Fitting a nanobody to the strands and loops of CcdB

This site on the toxin CcdB from Devosia poses two chemical problems side by side. One part is a turn of small and polar residues, whose hydrogen-bonding groups need new partners if a binder displaces their water. The other is a patch of leucines and valines on neighbouring strands, where contact is largely a matter of shape.

The target sequence is: MARYDVRSSADGYLYVEVQADILDQLNTRVVIPLMSLDVAPVPAGRLNPIIRVADVPLSLVTQYLAAVRASTLGPVVGSVAHEQDRISLALDMLLKGY

The starting nanobody is: EVQLVESGGGLVQAGGSLRLSCAASGFTISDYNSYWYRQAPGKEREWVAAIIKGGITVYADSVKGRFTISRDNSKNTVYLQMNSLKPEDTAVYYCNVMRLVSRSYVEEYWGQGTQVTVSS

Folding the sequences together gives this model.
Amino acid sequence: MARYDVRSSADGYLYVEVQADILDQLNTRVVIPLMSLDVAPVPAGRLNPIIRVADVPLSLVTQYLAAVRASTLGPVVGSVAHEQDRISLALDMLLKGY
Amino acid sequence: EVQLVESGGGLVQAGGSLRLSCAASGFTISDYNSYWYRQAPGKEREWVAAIIKGGITVYADSVKGRFTISRDNSKNTVYLQMNSLKPEDTAVYYCNVMRLVSRSYVEEYWGQGTQVTVSS
């Protein structure tokens, strides 16, 4: 429901919502996967911060940013709003290169 | 035939424990994300716990530390161990599973629910 919510997804991964809250009427969500370190690409600095969810360290794989149908997302299982600065820097790296 | 069947609900005193079971037939439960939800009378259904494909478990704040979700693949069953039960845990508990079959098709099943009543 809110930006920086962590959603479970039907594909088996957790996702961070990065879409602005004013757009929550859309049937799509812009999300970034949180992946375990054993399956994630090697973390690349500011692009891929390590974020803990339920005490599990997960890589924010920012380069896998995607739009998904809201119907493929399950419940909100947490929030990473407290990491918003690191997530914003990762998005800046992806989109601006700085 | 595809089914999810919850069991293990009942009446229990505050501070007590119950274990709910969600038995799957017609499909392999470990291929799915599994969820427990609950609905108290007059309230919206709320998410309680999840076990994600790959074994990660997450919990709603209201049950964290008291409830444990687990999966036994040999019995094709997901469990919810509920400890330190409180009257506010009184609800019908539902099992739900989902997986992505194709880019836009989600396969989802719900159980019928099992009543949990916690008396003071």
């Amino acid at each position: 429901m809110a930006r920086y919510d962590v959603r479970s997804s039907a594909d088996g991964y957790l996702y961070v919502e990065v879409q602005a809250d004013i757009l929550d009427q859309l049937n799509t969500r812009v999300v970034i996967p949180l992946m375990s370190l054993d399956v994630a690409p090697v973390p690349a600095g500011r692009l891929n911060p390590i974020i803990r969810v339920a005490d599990v360290p997960l890589s924010l794989v920012t380069q896998y940013l995607a739009a998904v149908r809201a119907s493929t997302l399950g419940p909100v299982v947490g929030s990473v709003a407290h990491e918003q600065d690191r997530i914003s820097l990762a998005l800046d790296m992806l989109l601006k290169g700085y | 035939e595809v089914q999810l069947v919850e069991s293990g609900g009942g009446l229990v005193q505050a501070g007590g424990s119950l274990r709910l079971s969600c038995a799957a037939s017609g499909f392999t439960i470990s291929d799915y994300n599994s969820y427990w939800y609950r609905q108290a009378p007059g309230k919206e259904r709320e998410w309680v716990a999840a076990i994600i494909k790959g074994g990660i478990t997450v919990y709603a704040d209201s049950v964290k530390g008291r409830f444990t979700i687990s999966r036994d693949n040999s019995k094709n069953t997901v469990y919810l161990q509920m400890n330190s039960l409180k009257p506010e845990d009184t609800a019908v508990y539902y099992c739900n599973v989902m997986r992505l079959v194709s880019r836009s098709y989600v396969e989802e099943y719900w159980g019928q629910g099992t009543q949990v009543t916690v008396s003071s």

Residues are numbered sequentially along each chain, not by an antibody scheme. Nothing here is measured in a lab: every structure and every outcome is a computed prediction.

In the starting model, the binder's CDR1 loop makes hydrogen bonds from N33 to the backbone of target S9 and from Y35 to target S8. Framework W47 and the CDR2 residues I52 and V58 cover the patch formed by target L14, P75 and V77, while CDR3 gathers around target A10. Every change below is in the binder, and each variant is compared with its parent, the best design up to that point.

Is I52->T favourable for binding? It is predicted to be strongly unfavourable. In the parent, I52 of CDR2 rests against target L14, and with threonine there is no reliable model of the complex. Threonine keeps the branched shape but is shorter and carries a hydroxyl, which probably makes it a poor neighbour for leucine.

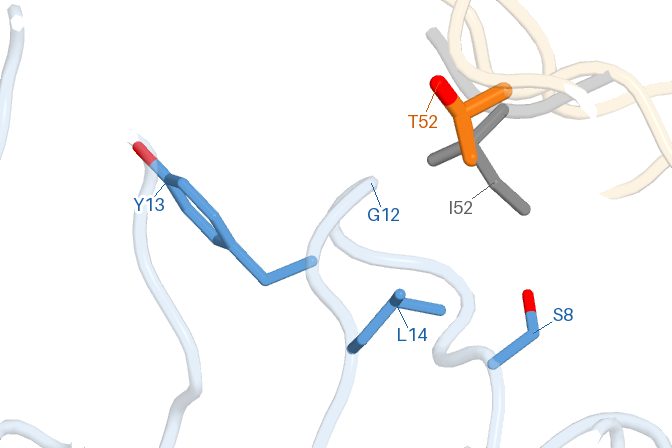
I52->T is laid onto the parent's pose near target S8, G12, Y13 and L14, with the old side chain in gray, the new one in orange and target residues in blue. These views use one predicted model apiece and draw its polar contacts as dashes; only those that persist from model to model count as bonds in the text.

Would skipping M98->D mean missing a better binder? Yes, it is predicted to bind better, and it becomes the parent. Both methionine and aspartate at this CDR3 position lie against target A10, while binder V106 loses its contact with target T72. A short, charged side chain may suit the edge of the polar turn, but the contacts do not explain the gain.

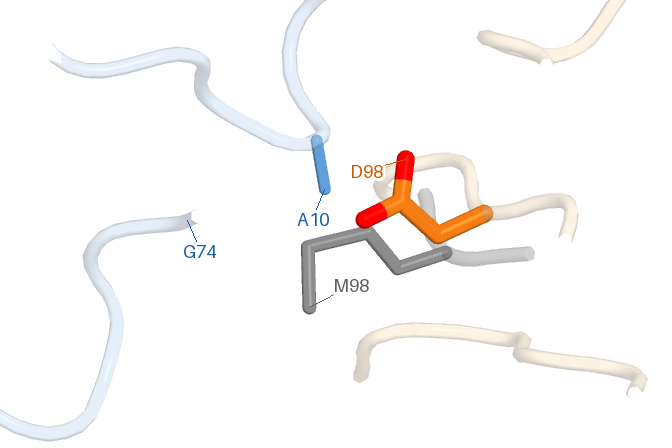
M98->D is shown with target A10 and G74.

Is the D98->V + V106->A variant a stronger binder? No, it is predicted to be weaker. Valine at 98 still meets target A10, but the alanine at 106, also in CDR3, hardly reaches it, and binder I52 loses a contact with target G12. The cost could come from removing the aspartate, from thinner packing around the turn, or from both.

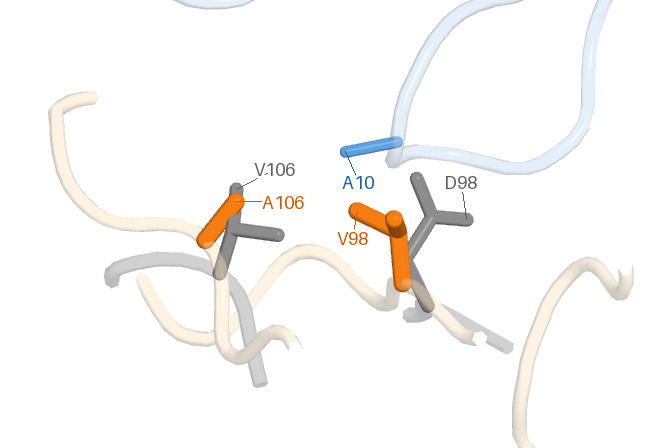
D98->V + V106->A is shown beside target A10.

Does K53->I + G54->S + V58->L + S104->G bind more tightly than the parent? Yes, it is modelled as tighter, and all four changes carry forward. In CDR2, valine at 58 reaches only target V77, whereas the longer leucine spans target L14 and V77. Position 53 only grazes the turn before and after, 54 and 104 have no lasting contact, and binder I52 loses its packing against target G12. Leucine's wider hydrophobic reach is a plausible cause, though this variant does not isolate it.

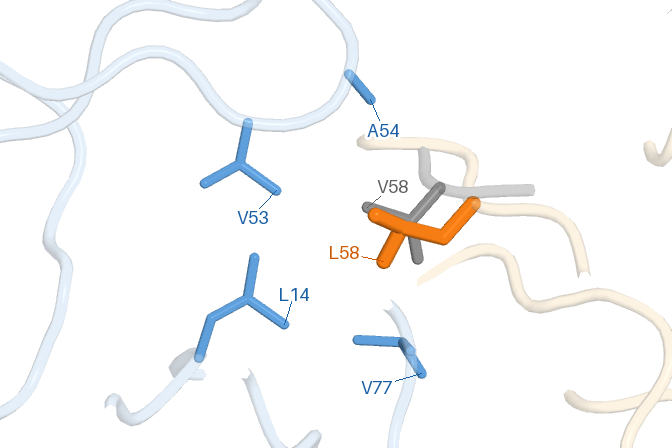
V58->L is shown among target L14, V53, A54 and V77.

Is L100->A favourable or unfavourable? Neither; it is predicted to be about neutral, and the parent keeps its leucine. Either residue at this CDR3 position makes a backbone-to-backbone hydrogen bond with target A10 and sits against target A10 and D11. That bond needs no long side chain, which may be why trimming it matters so little.

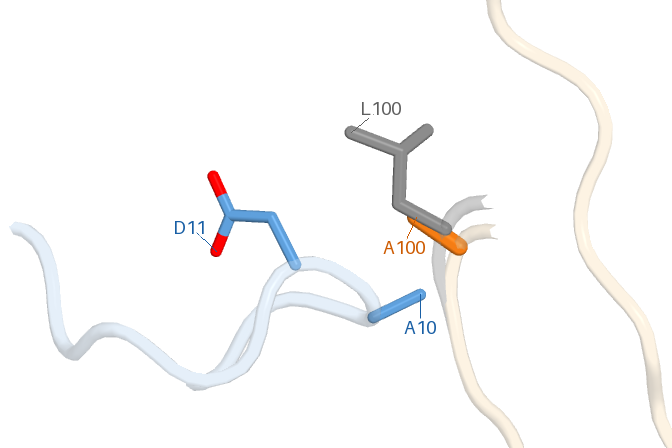
L100->A is shown next to target A10 and D11.

Would leaving out I52->T + R99->L mean losing a better binder? No, predicted binding falls steeply. In the parent, I52 leans on target L14 and R99 of CDR3 only brushes target A10; the variant cannot be placed with confidence. Since threonine at 52 had the same effect alone, it is the likely cause, and leucine at 99 does not rescue it.

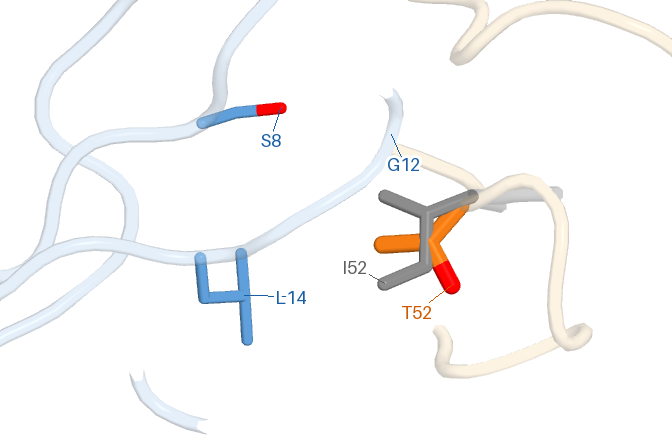
I52->T is shown with target S8, G12 and L14.

Does Y35->F + L58->Y + Y59->F + L100->F make a stronger binder? No, it is predicted to be much weaker, with no dependable bound arrangement. Binder Y35 normally lies against target S8 and P75, and phenylalanine lacks the hydroxyl for its hydrogen bond to that serine. Tyrosine at 58 puts a broad ring where leucine fits against target L14 and V77. Either could be costly, but neither can be separated from the changes at 59, which skims target V77 in the parent, and at 100 beside the turn.

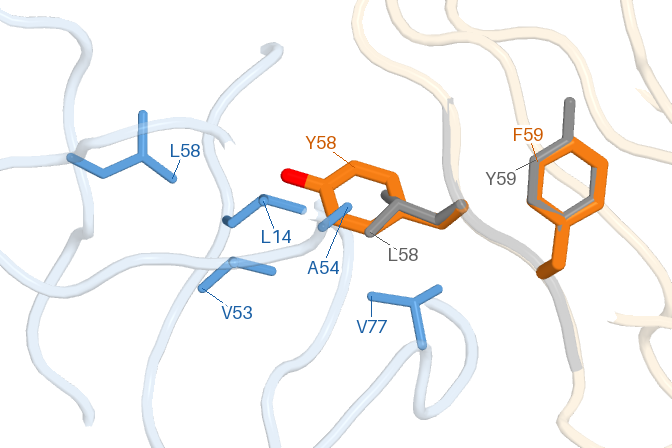
L58->Y + Y59->F is laid onto the parent's pose by target L14, V53, A54, L58 and V77.

Does Y35->R + L58->N + Y59->F + L100->Q hold the target more tightly than the parent does? No, it is expected to hold far less tightly, and its position on the target is uncertain. The same four positions now receive mostly polar residues. A flexible, charged arginine replaces the ring against target S8 and P75, and asparagine offers an amide to target L14 and V77. Lost hydrophobic packing is a reasonable guess, with no single change to blame.

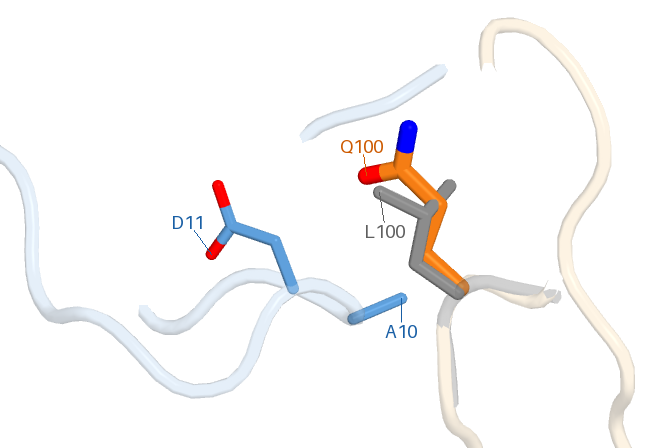
L100->Q is laid onto the parent's pose beside target A10 and D11.

Does N33->W + T57->W help or hurt binding? It hurts badly in the prediction, which yields no trustworthy complex. The parent's N33 hydrogen-bonds to the backbone of target S9, while T57 in CDR2 lies at the fringe, just reaching target A54. Tryptophan at 33 removes the small amide and may crowd the turn, although the second large ring could contribute too.

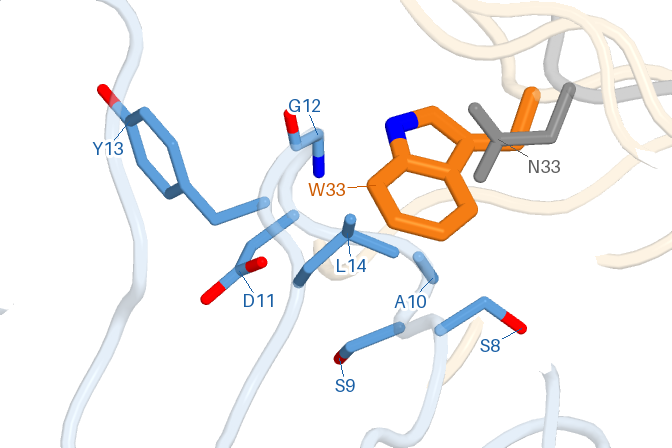
N33->W is shown along the target stretch from S8 to L14.

Would passing over L58->G + L100->R mean missing a better binder? No, computed binding declines sharply. Glycine at 58 loses target L14 and keeps only a trace of contact with target V77, while binder I56 picks up contact with that leucine. Arginine at 100 preserves the backbone bond to target A10 and the packing against A10 and D11. The missing side chain at 58 therefore looks like the larger problem.

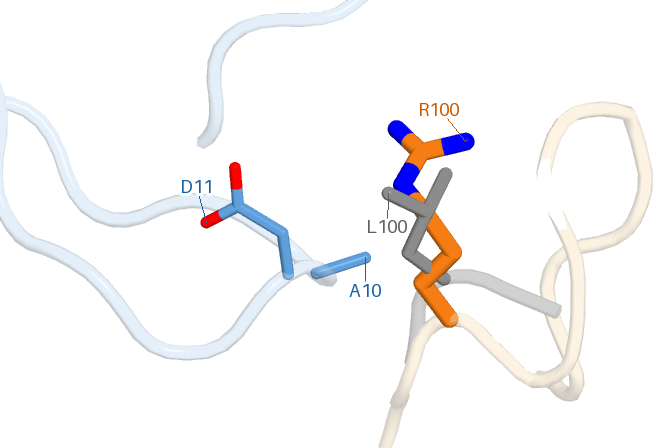
L100->R is shown with target A10 and D11.

Is the L58->M + D98->T variant a stronger binder? No, it is modelled as far weaker. Methionine at 58 still touches target L14 and V77, while threonine at 98 nearly loses the contact that aspartate makes with target A10. Looser packing there, the lost charge or methionine's greater flexibility could each matter, but the contacts change little for so large a drop.

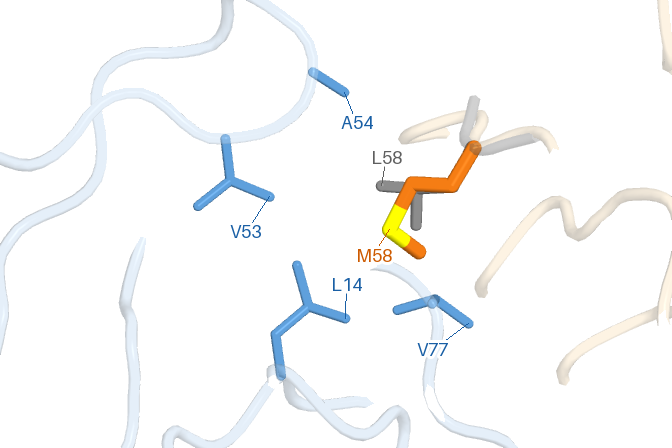
L58->M is shown among target L14, V53, A54 and V77.

Does I53->R + L58->V + D98->L + G104->S bind more tightly than the parent? No, predicted binding is much weaker, and no convincing pose emerges. In the parent, I53 scarcely meets target G12 and G104 has no stable partner, whereas binder L58 bridges target L14 and V77 and D98 sits against target A10. That points toward the changes at 58 and 98, without clearing the other two.

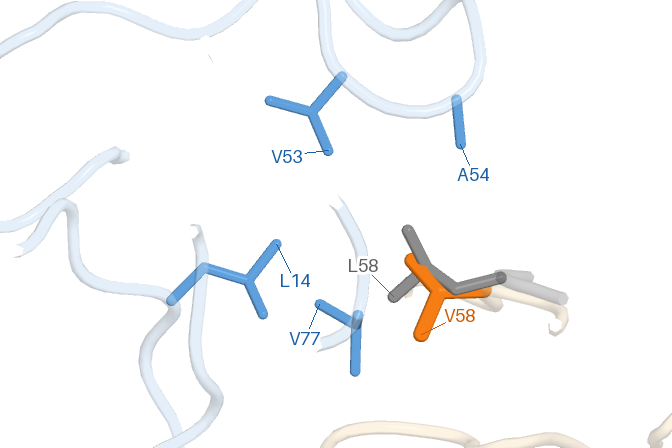
L58->V is shown near target L14, V53, A54 and V77.

Is Y35->R + I52->V favourable for binding? It is computed to be very unfavourable, leaving the binder without a reliable placement. Arginine removes the tyrosine that bonds to target S8 and covers target P75, and valine shortens the side chain resting on target L14. Every variant so far that alters either position has fared badly, so both changes may contribute.

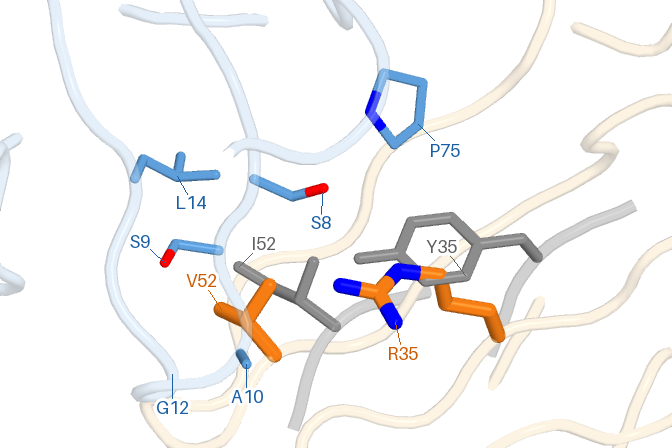
Y35->R + I52->V is shown with target S8, S9, A10, G12, L14 and P75.

Would setting aside L58->I mean overlooking a better binder? No, binding is predicted to decline. Isoleucine keeps the contacts with target L14 and V77 and even adds target A54, so lost contacts cannot explain it. The two side chains are isomers, but isoleucine branches closer to the backbone, which suggests that this spot is sensitive to shape as well as hydrophobicity.

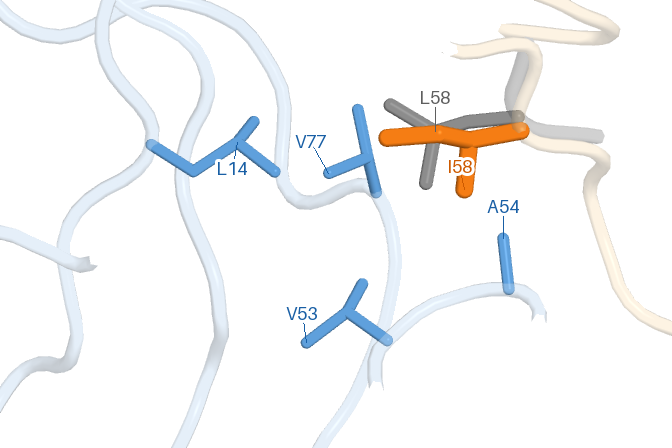
L58->I is shown against target L14, V53, A54 and V77.

Is the I53->R + T57->P variant a stronger binder? Yes, it is predicted to be stronger, and it becomes the parent. Where isoleucine only grazes target G12, the long arginine donates a hydrogen bond to the backbone of target D11. Proline at 57 makes the same faint contact with target A54 as threonine, though it might stiffen CDR2. Either may account for the gain, and the earlier loss with R53 now seems more likely due to the changes that accompanied it.

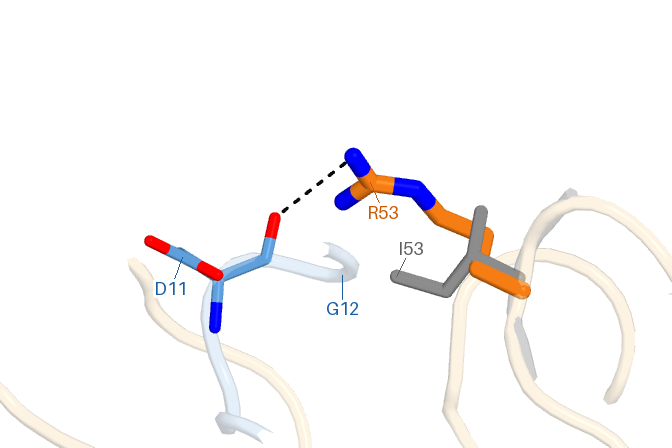
I53->R is shown beside target D11 and G12.

Does S54->G + L58->V + D98->M + G104->S grip the target more tightly than this parent? No, the modelled grip is far weaker. All four changes restore starting residues. Valine at 58 keeps target V77 but loses target L14, methionine at 98 still meets target A10, and 54 and 104 remain without steady partners. Elsewhere, binder V106 regains target T72, but R53 loses its bond to target D11 and binder I56 comes off target L58. The arginine's bond seems to depend on how the rest of the interface is seated.

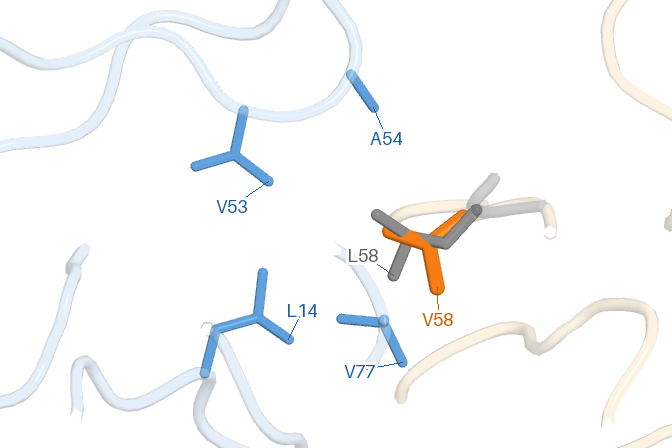
L58->V is shown with target L14, V53, A54 and V77.

The best design overall is the one produced by I53->R + T57->P. Relative to the start, it carries K53->R + G54->S + T57->P + V58->L + M98->D + S104->G. It is predicted to bind far better than the starting nanobody, and its interface is modelled with confidence.

Its sequence is: EVQLVESGGGLVQAGGSLRLSCAASGFTISDYNSYWYRQAPGKEREWVAAIIRSGIPLYADSVKGRFTISRDNSKNTVYLQMNSLKPEDTAVYYCNVDRLVSRGYVEEYWGQGTQVTVSS

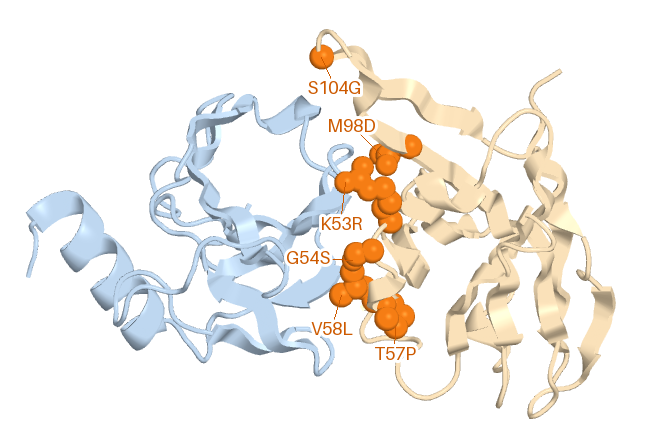
The whole final complex is shown with the target in pale blue, the binder in pale orange and the side chains that differ from the start as orange spheres.

Over the target's hydrophobic patch, the predictions favour aliphatic side chains of a particular length and shape: isoleucine at binder position 52 against target L14, and leucine at 58 spanning target L14 and V77. Single changes support both choices. Binder W47, on target P75, V76 and V77, and binder I56, on target V56 and L58, complete the cover, though neither is varied here.

Around the polar turn, they favour well-placed hydrogen bonds: binder Y35 to target S8, N33 to the backbone of target S9, and R53, together with P57, to the backbone of target D11. The evidence for these comes only from combined changes. Beside target A10, aspartate is the preferred residue among those tried at binder position 98, with V106 packing nearby. Position 100 bonds through its backbone and accepts alanine about as well as leucine.

The predictions argue against threonine at 52, against making 58 smaller, more polar, aromatic or differently branched, and against replacing N33, Y35 or D98, although many of those losses involve several changes at once. They favour a binder that fits the hydrophobic patch closely while keeping polar partners within reach of the turn.